# Designing a minibinder against holo-[acyl-carrier-protein] synthase

The starting design is a 65-residue minibinder that sets a helix and several strands against holo-[acyl-carrier-protein] synthase from the Bacteroidota/Chlorobiota group. All the structures and binding outcomes here come from computation, and none from measurement.

Target sequence: MSSVYGIGVDIEEVQRFEELTGKWGTRFEERMYTKMEIEYCRGKTSPAQHFAARFAAKEAFAKAIGTGWTGAFRWRDVEVRNDDAGKPHFILHNSLEEQFGQLNVHLSLSHTRAYVTAMVVIQNSGE

Starting binder sequence: MKKRRYHVVDDAYDMNILVVPLDEDEENFRLYIKFGDKTYVKDVDAIELDAIRSSTNRTVTEIEQ

A model of the two together, with the target as the first chain:
């Protein structure tokens, strides 16, 4: 069993994502999310909830790597995707993929109407 | 007030950010991020800053001179 590299958790209020989108329009979405994430979220009944979930996941990842959103961290380089069963996972890009792509990164999301929480566990590689 | 400096605090995560505007229009900012025992510097625009500082578990404390 490999050791834990880091853990991060984040909780987000869905309404603030309605407010951010209202204030900045699509500029907010394009700054913080990949095109694929935007397409996924906009296709949902409650886009703000899904944007909130992705932000929470990215924030939890930043906490798990121990540097927050500093250094090489870029919001769009930590992409959330759902597999065929709907389970979320990360696709890492650029320097984040280079630094952390060999580690085992786990993501879990939970929602209410008002809040989203994300938890990230990063394990060192096993042999 | 023009070019106000302020802090964004996340007590639960032991994070403190000093926000310094880089231009008169307040479109670009320098963040001095204390994260545990280390300090990091990152430049952000107004959109990314708003996303960071408006998080539910963060508070803004203004510093006026």
């Amino acid at each position: 069993m490999s050791s834990v590299y880091g853990i991060g958790v984040d909780i987000e209020e869905v309404q603030r994502f309605e407010e951010l989108t209202g204030k900045w329009g699509t500029r907010f979405e394009e700054r913080m999310y990949t095109k694929m994430e935007i397409e996924y979220c906009r296709g949902k009944t409650s886009p703000a909830q899904h944007f909130a979930a992705r932000f929470a996941a990215k924030e939890a990842f930043a906490k798990a790597i121990g540097t927050g959103w500093t250094g090489a961290f870029r919001w769009r380089d930590v992409e959330v995707r759902n597999d065929d069963a709907g389970k979320p996972h990360f696709i890492l890009h650029n320097s984040l993929e280079e630094q952390f792509g060999q580690l085992n990164v786990h993501l879990s999301l939970s929602h209410t109407r008002a809040y989203v929480t994300a938890m990230v566990v990063i394990q060192n590689s096993g042999e | 007030m023009k070019k106000r400096r302020y802090h964004v605090v996340d007590d639960a995560y032991d994070m403190n950010i000093l926000v310094v505007p880089l231009d008169e229009d307040e479109e670009n900012f320098r963040l001095y991020i204390k994260f545990g025992d280390k300090t990091y510097v990152k430049d952000v625009d107004a959109i990314e800053l708003d996303a960071i500082r408006s998080s539910t578990n963060r508070t803004v404390t203004e510093i006026e001179q």

The binder's helix lies against the target's Trp24, Arg27, Phe28 and Arg31, while its strands meet the target loop around Trp69. Each step makes mutations in the baseline, the best binder so far, and is compared with it.

## The helix and neighbouring strands

What follows from D50L and R58S? Binder Asp50 touches the target's Leu20, forms a salt bridge with Lys23 and hydrogen-bonds to Trp24, while binder Arg58 pairs with target Glu59. The step is predicted to diminish binding. Leucine keeps only the Leu20 contact and serine finds no steady partner, so the lost polar pairings are a likely cause.

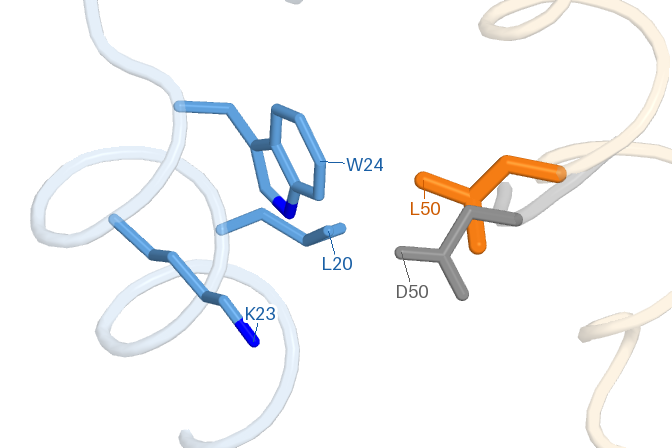
D50L beside target Leu20, Lys23 and Trp24, with the old side chain gray, the new one orange and target residues blue, as in all close-ups. Dashes in these pictures mark polar contacts in a single prediction; some don't hold up in repeat predictions, and the text doesn't count them.

How do I47V and I52V fare? Binder Ile47 rests on the target's Trp24, Arg27, Phe28 and Arg31, and binder Ile52 on its Trp69 and Trp75. The pair is predicted to be harmless, and the baseline stays. Both valines reach the same partners, suggesting that the extra carbon adds little.

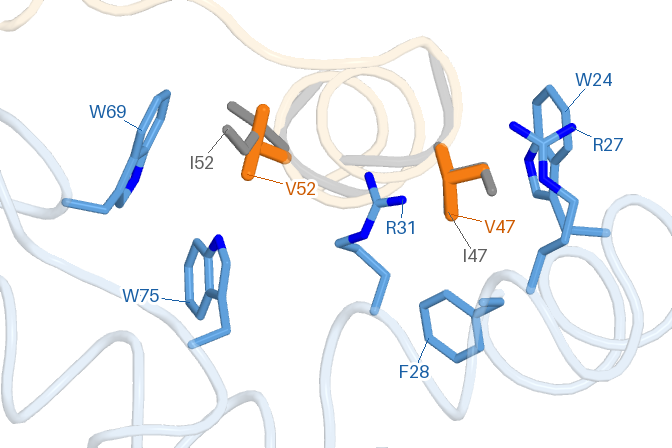
I47V and I52V with target Trp24, Arg27, Phe28, Arg31, Trp69 and Trp75.

What about I33G with E48V? Binder Ile33 lies against target Trp69 and Thr70, and binder Glu48 touches and hydrogen-bonds to target Trp75. By the score this is a tie. Glycine gives up its contacts, while valine meets the target's Arg31, Met32 and Trp75, so a gain may offset a loss.

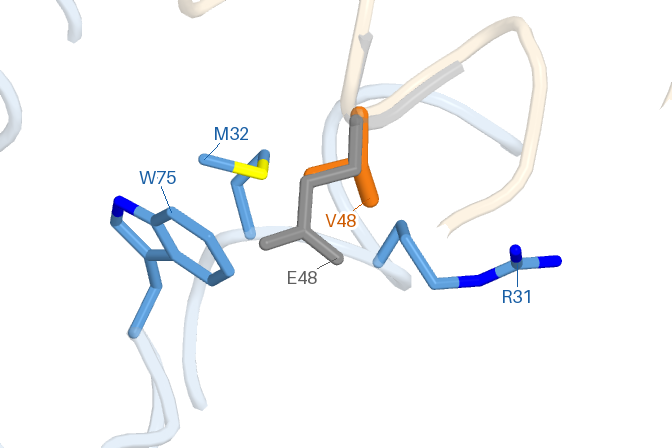
E48V with target Arg31, Met32 and Trp75.

What is the effect of E48F and S54Q? These replace the binder's hydrogen-bond partners for target Trp75 and Arg16, respectively. Predicted binding is essentially unchanged. Phenylalanine nestles among the target's Arg31, Met32, Trp69 and Trp75, and position 54 bonds to Arg16 through its backbone, which probably makes up for the old interactions.

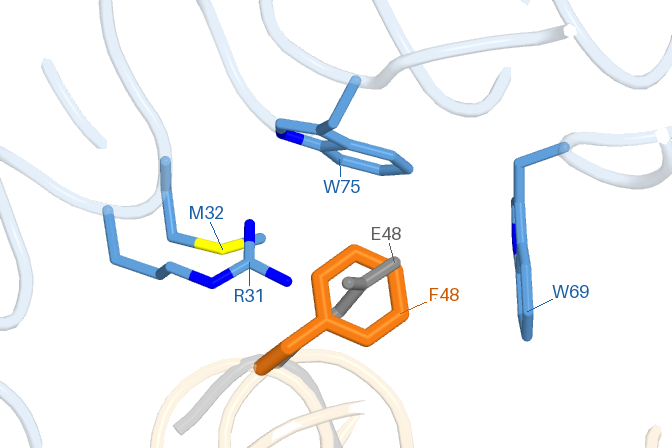
E48F with target Arg31, Met32, Trp69 and Trp75.

How does the design respond to D45W and S54Y? Binder Asp45 forms a salt bridge with target Arg31, and binder Ser54 hydrogen-bonds to target Arg16. The variant is inferior by the score. Tryptophan touches Arg31 but cannot pair with its charge, and tyrosine keeps only a backbone bond to Arg16. The helix also loses contact with target Leu20 and Met32, so either the missing charge or the added bulk could be responsible.

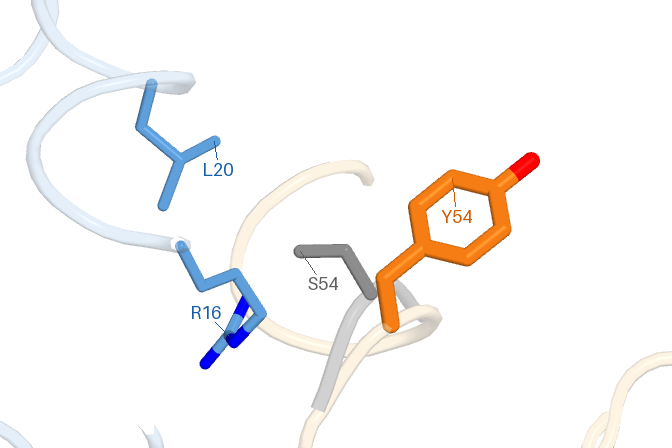
S54Y with target Arg16 and Leu20.

What comes of I33M and S54D? Binder Ile33 contacts target Trp69 and Thr70, and binder Ser54 bonds to target Arg16. The mutations are predicted to be harmless, though neither is kept. Methionine covers the same residues and aspartate holds Arg16 through its backbone, which may explain the tolerance.

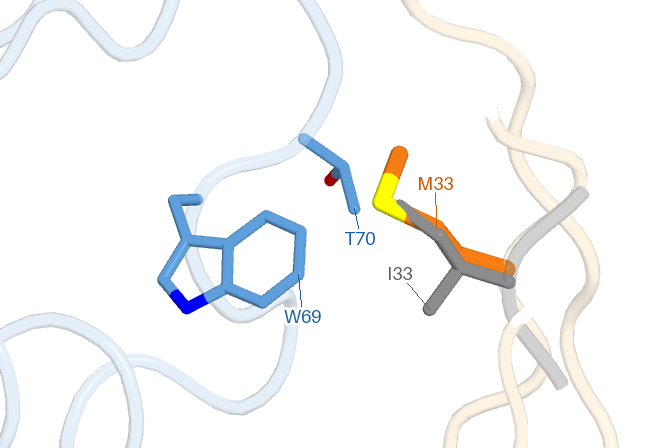
I33M with target Trp69 and Thr70.

## The helix and the loop after it

What happens with D50N and S55T? Binder Asp50 engages the target's Leu20, Lys23 and Trp24, whereas binder Ser55 only grazes its Glu12 and Arg16. The combination is predicted to be harmful, and the model cannot place this binder reliably. Asparagine, like leucine earlier, lacks the charge to pair with Lys23, though threonine may share the blame.

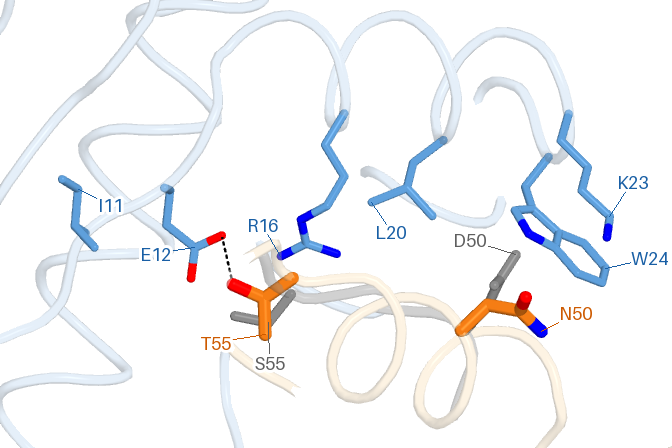
D50N and S55T with target Glu12, Arg16, Leu20, Lys23 and Trp24.

Where do I17V and I47P lead? Binder Ile17 leans on target Trp69, and binder Ile47 on the target's Trp24, Arg27, Phe28 and Arg31. This step is predicted to boost binding, and both mutations enter the baseline. Valine just brushes Trp69, proline keeps all its predecessor's partners but Arg31, and binder Asp11 gains a salt bridge to target Lys63. Proline often suits a helix's first turn and may steady this one, but its effect is not isolated.

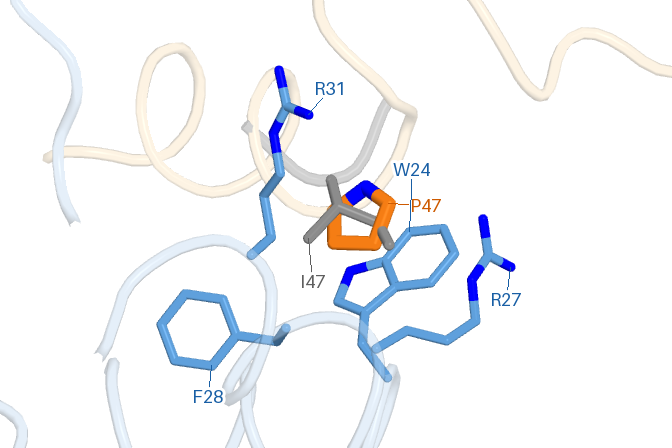
I47P with target Trp24, Arg27, Phe28 and Arg31.

And P47I together with S55A? Binder Pro47 sits on target Trp24, Arg27 and Phe28, while binder Ser55 skims target Glu12 and Arg16. The result is inferior by the score. Isoleucine regains Arg31 and alanine reaches target Phe55, but the salt bridges from binder Asp11 to target Lys63 and binder Glu27 to target Arg27 disappear. This fits a benefit from proline, although losing the serine could also matter.

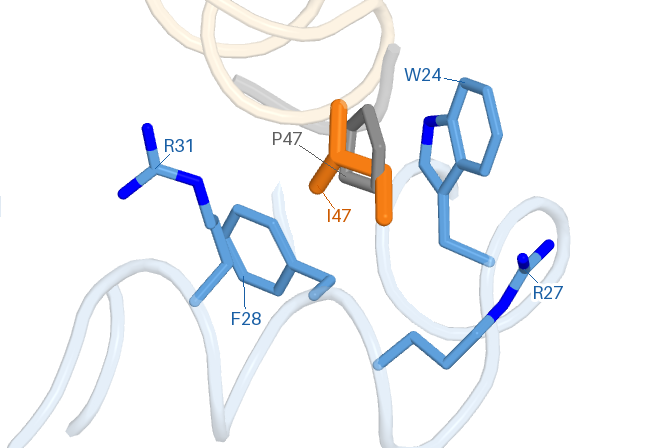
P47I with target Trp24, Arg27, Phe28 and Arg31.

What do D45Q, E48V, S55W and R58H do together? In this baseline, binder Asp45 and Glu48 both pair with target Arg31, and Glu48 also meets target Met32 and Trp75. Binder Ser55 lies near target Glu12, and binder Arg58 pairs with target Glu59. The set is predicted to diminish binding sharply, leaving no dependable binding mode. E48V was tolerated earlier, but removing several charge pairs at once may be too much.

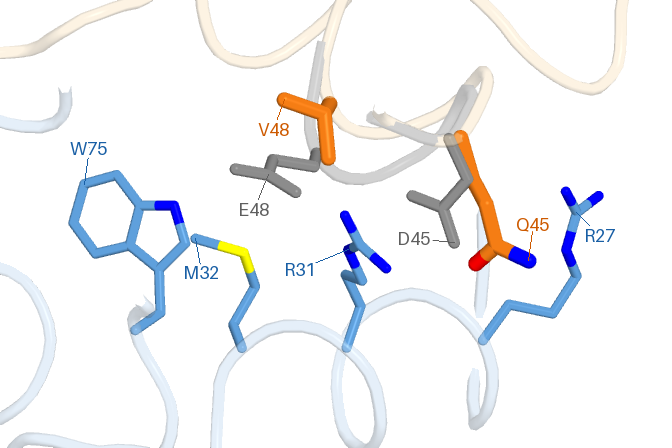
E48V and D45Q laid onto the baseline's pose, with target Arg27, Arg31, Met32 and Trp75.

How do E27K and S54D turn out? Binder Glu27, in a loop, forms a salt bridge with target Arg27, and binder Ser54 bonds to target Arg16. The variant is far inferior by the score, and its placement is uncertain. Since S54D was tolerated on the starting design, suspicion falls on the lysine, which would put a positive charge beside Arg27.

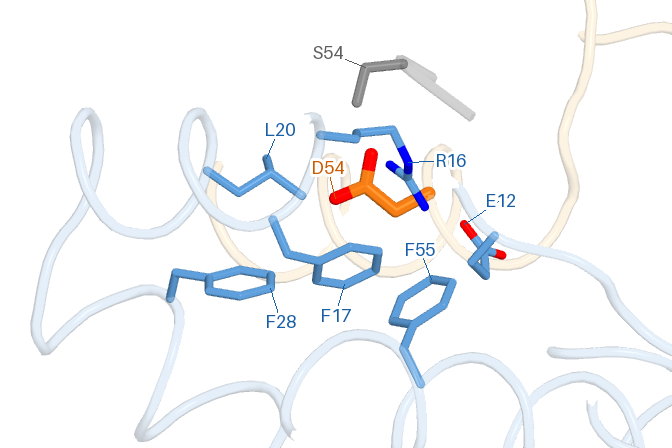
S54D laid onto the baseline's pose, with target Glu12, Arg16, Leu20 and Phe55.

What results from P47S and N57K? Binder Pro47 contacts target Trp24, Arg27 and Phe28, and binder Asn57 hydrogen-bonds to target Asp10 and the backbone of Ile11. The pair is predicted to be very harmful, and no reliable complex emerges. Serine offers the aromatic rings little nonpolar surface, and lysine probably cannot reproduce asparagine's bonds, so either could be the cause.

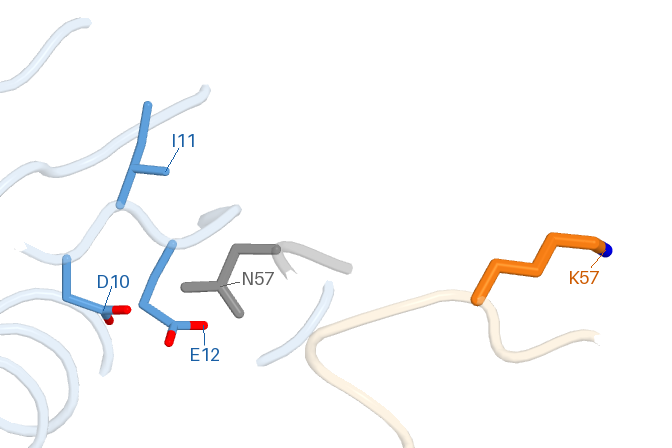
N57K laid onto the baseline's pose, with target Asp10, Ile11 and Glu12.

What about D45Q and E48W? Both binder acids pair with target Arg31, and Glu48 also touches target Met32 and hydrogen-bonds to Trp75. The model predicts that this diminishes binding. Glutamine still hydrogen-bonds to Arg31, and tryptophan meets the target's Met32, Trp69 and Trp75. Neither offers a negative charge, however, and the extra bulk apparently does not compensate.

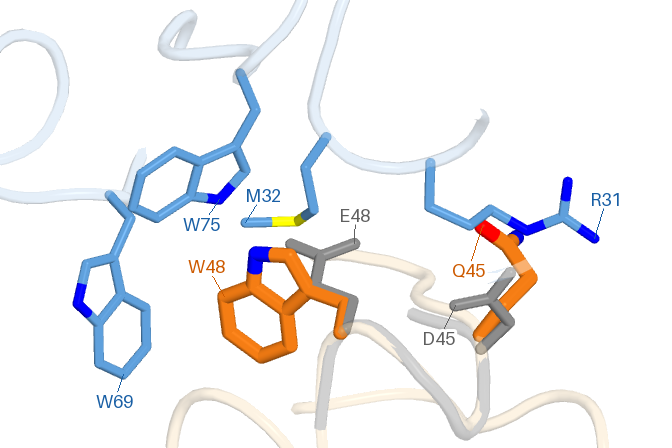
E48W and D45Q with target Arg31, Met32, Trp69 and Trp75.

## The strands and surrounding loops

How do E27M, K42I, V44I and N57D fare? Binder Glu27 pairs with target Arg27, and binder Lys42 hydrogen-bonds to the backbone of target Trp69 and Phe73. Binder Val44 grazes target Arg31, and binder Asn57 bonds to target Asp10 and Ile11. By the score the variant is far inferior, with no trustworthy pose. Several polar links are probably lost, and the new aspartate would face the like-charged Asp10.

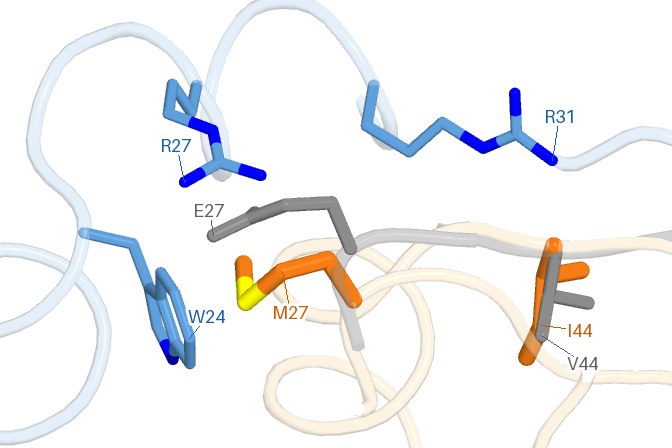
E27M and V44I laid onto the baseline's pose, with target Trp24, Arg27 and Arg31.

What follows from E27W, F35N, K42W and E48L? Binder Glu27 and Glu48 pair with target Arg27 and Arg31, binder Phe35 rests on target Thr67, and binder Lys42 bonds to the target loop's backbone. These mutations are predicted to diminish binding greatly. Trp27 now meets target Trp24 and Arg27, Trp42 meets target Trp69, Arg74 and Trp75, and Leu48 stays against target Arg31, while Asn35 has no steady partner. The new packing seems a poor substitute for the lost polar bonds.

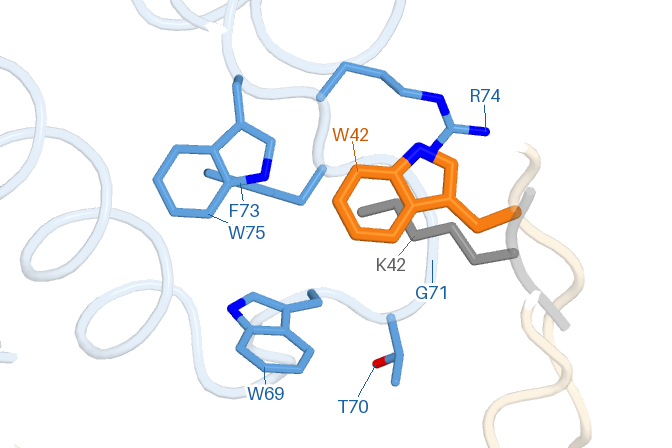
K42W with target Trp69, Phe73, Arg74 and Trp75.

What is the effect of F35K and R53M? Binder Phe35 touches target Thr67, and binder Arg53 has no steady partner. The step is predicted to be helpful, and both mutations join the baseline. Lys35 hydrogen-bonds to the backbone of Thr67, and binder Lys42 adds a backbone bond to target Gly71. A long, flexible hydrogen-bond donor plausibly suits this loop. Met53 makes no steady contact, but removing a positive charge near target Lys23 may also help.

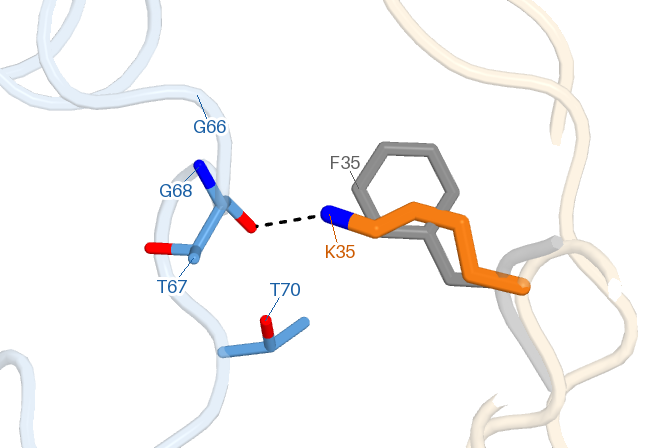
F35K with target Gly66, Thr67, Gly68 and Thr70.

What comes of Y13L, V19A, D25G and S54A? Binder Tyr13 touches target Thr67 and hydrogen-bonds to the backbone of Gly68, binder Ser54 bonds to target Arg16, and binder Val19 and Asp25 have no steady partners. The variant is superior by the score, so all four are carried forward. Leucine fits against target Lys63 and Gly68, Ala54 touches target Leu20 while its backbone holds Arg16, and binder Lys35 shifts its bond to target Gly66. A closer fit may contribute, but contacts cannot explain any effect of positions 19 and 25.

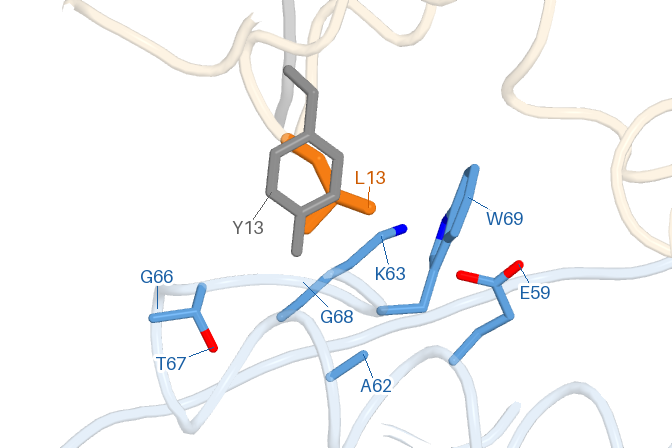
Y13L with target Lys63, Gly66, Thr67, Gly68 and Trp69.

How does the design respond to M15Q, E27Q, S55R and R58N? Binder Met15 covers target Trp69 and Thr70, and binder Glu27 pairs with target Arg27. Binder Ser55 now hydrogen-bonds to target Glu12, while binder Arg58 pairs with target Glu59 and touches Trp69. The set is predicted to be strongly harmful. Arg55 takes over the Glu59 salt bridge, but Asn58 loses steady contact, Gln15 hardly reaches the loop, and Gln27 makes only a hydrogen bond to Arg27. Those losses probably outweigh the replacement bridge.

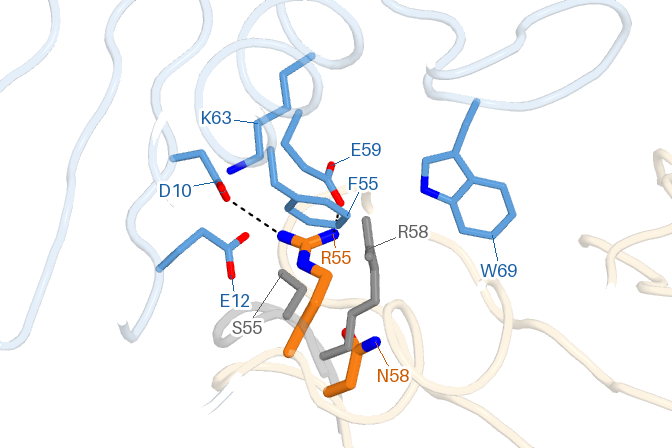
S55R and R58N with target Glu12, Phe55, Glu59 and Trp69.

## The complete interface

The best design carries Y13L, I17V, V19A, D25G, F35K, I47P, R53M and S54A. It is far superior to the start by the score, and its interface is predicted with confidence.

Final binder sequence: MKKRRYHVVDDALDMNVLAVPLDEGEENFRLYIKKGDKTYVKDVDAPELDAIMASTNRTVTEIEQ

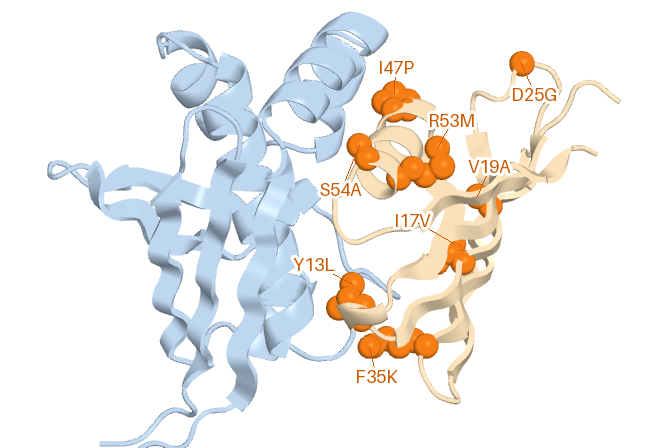
The final complex, with the target pale blue, the binder pale orange and side chains that differ from the start as orange spheres.

The predictions favor compact nonpolar side chains on the binder's helix: proline at 47 against the target's Trp24 and Phe28, alanine at 54 beside its Leu20, and isoleucine or valine at 52 against its Trp69 and Trp75. Binder Leu13, Met15, Val17 and Leu31 pack along the target's Lys63 to Thr70 stretch, while lysines at 35 and 42 bond to the loop's backbone. Positions 33 and 48 appear more forgiving, at least on the starting design.

Around this packing, the predictions favor matched charges: binder Glu27 for target Arg27, Asp45 for Arg31, Asp50 for Lys23 and Arg58 for Glu59. They also favor keeping binder Ser55 and Asn57, which hydrogen-bond to target Glu12 and Asp10. Every variant altering one of these positions is predicted to be worse, although each carries other mutations too. The main things to avoid are placing like charges face to face and trading these polar partners for hydrophobic bulk.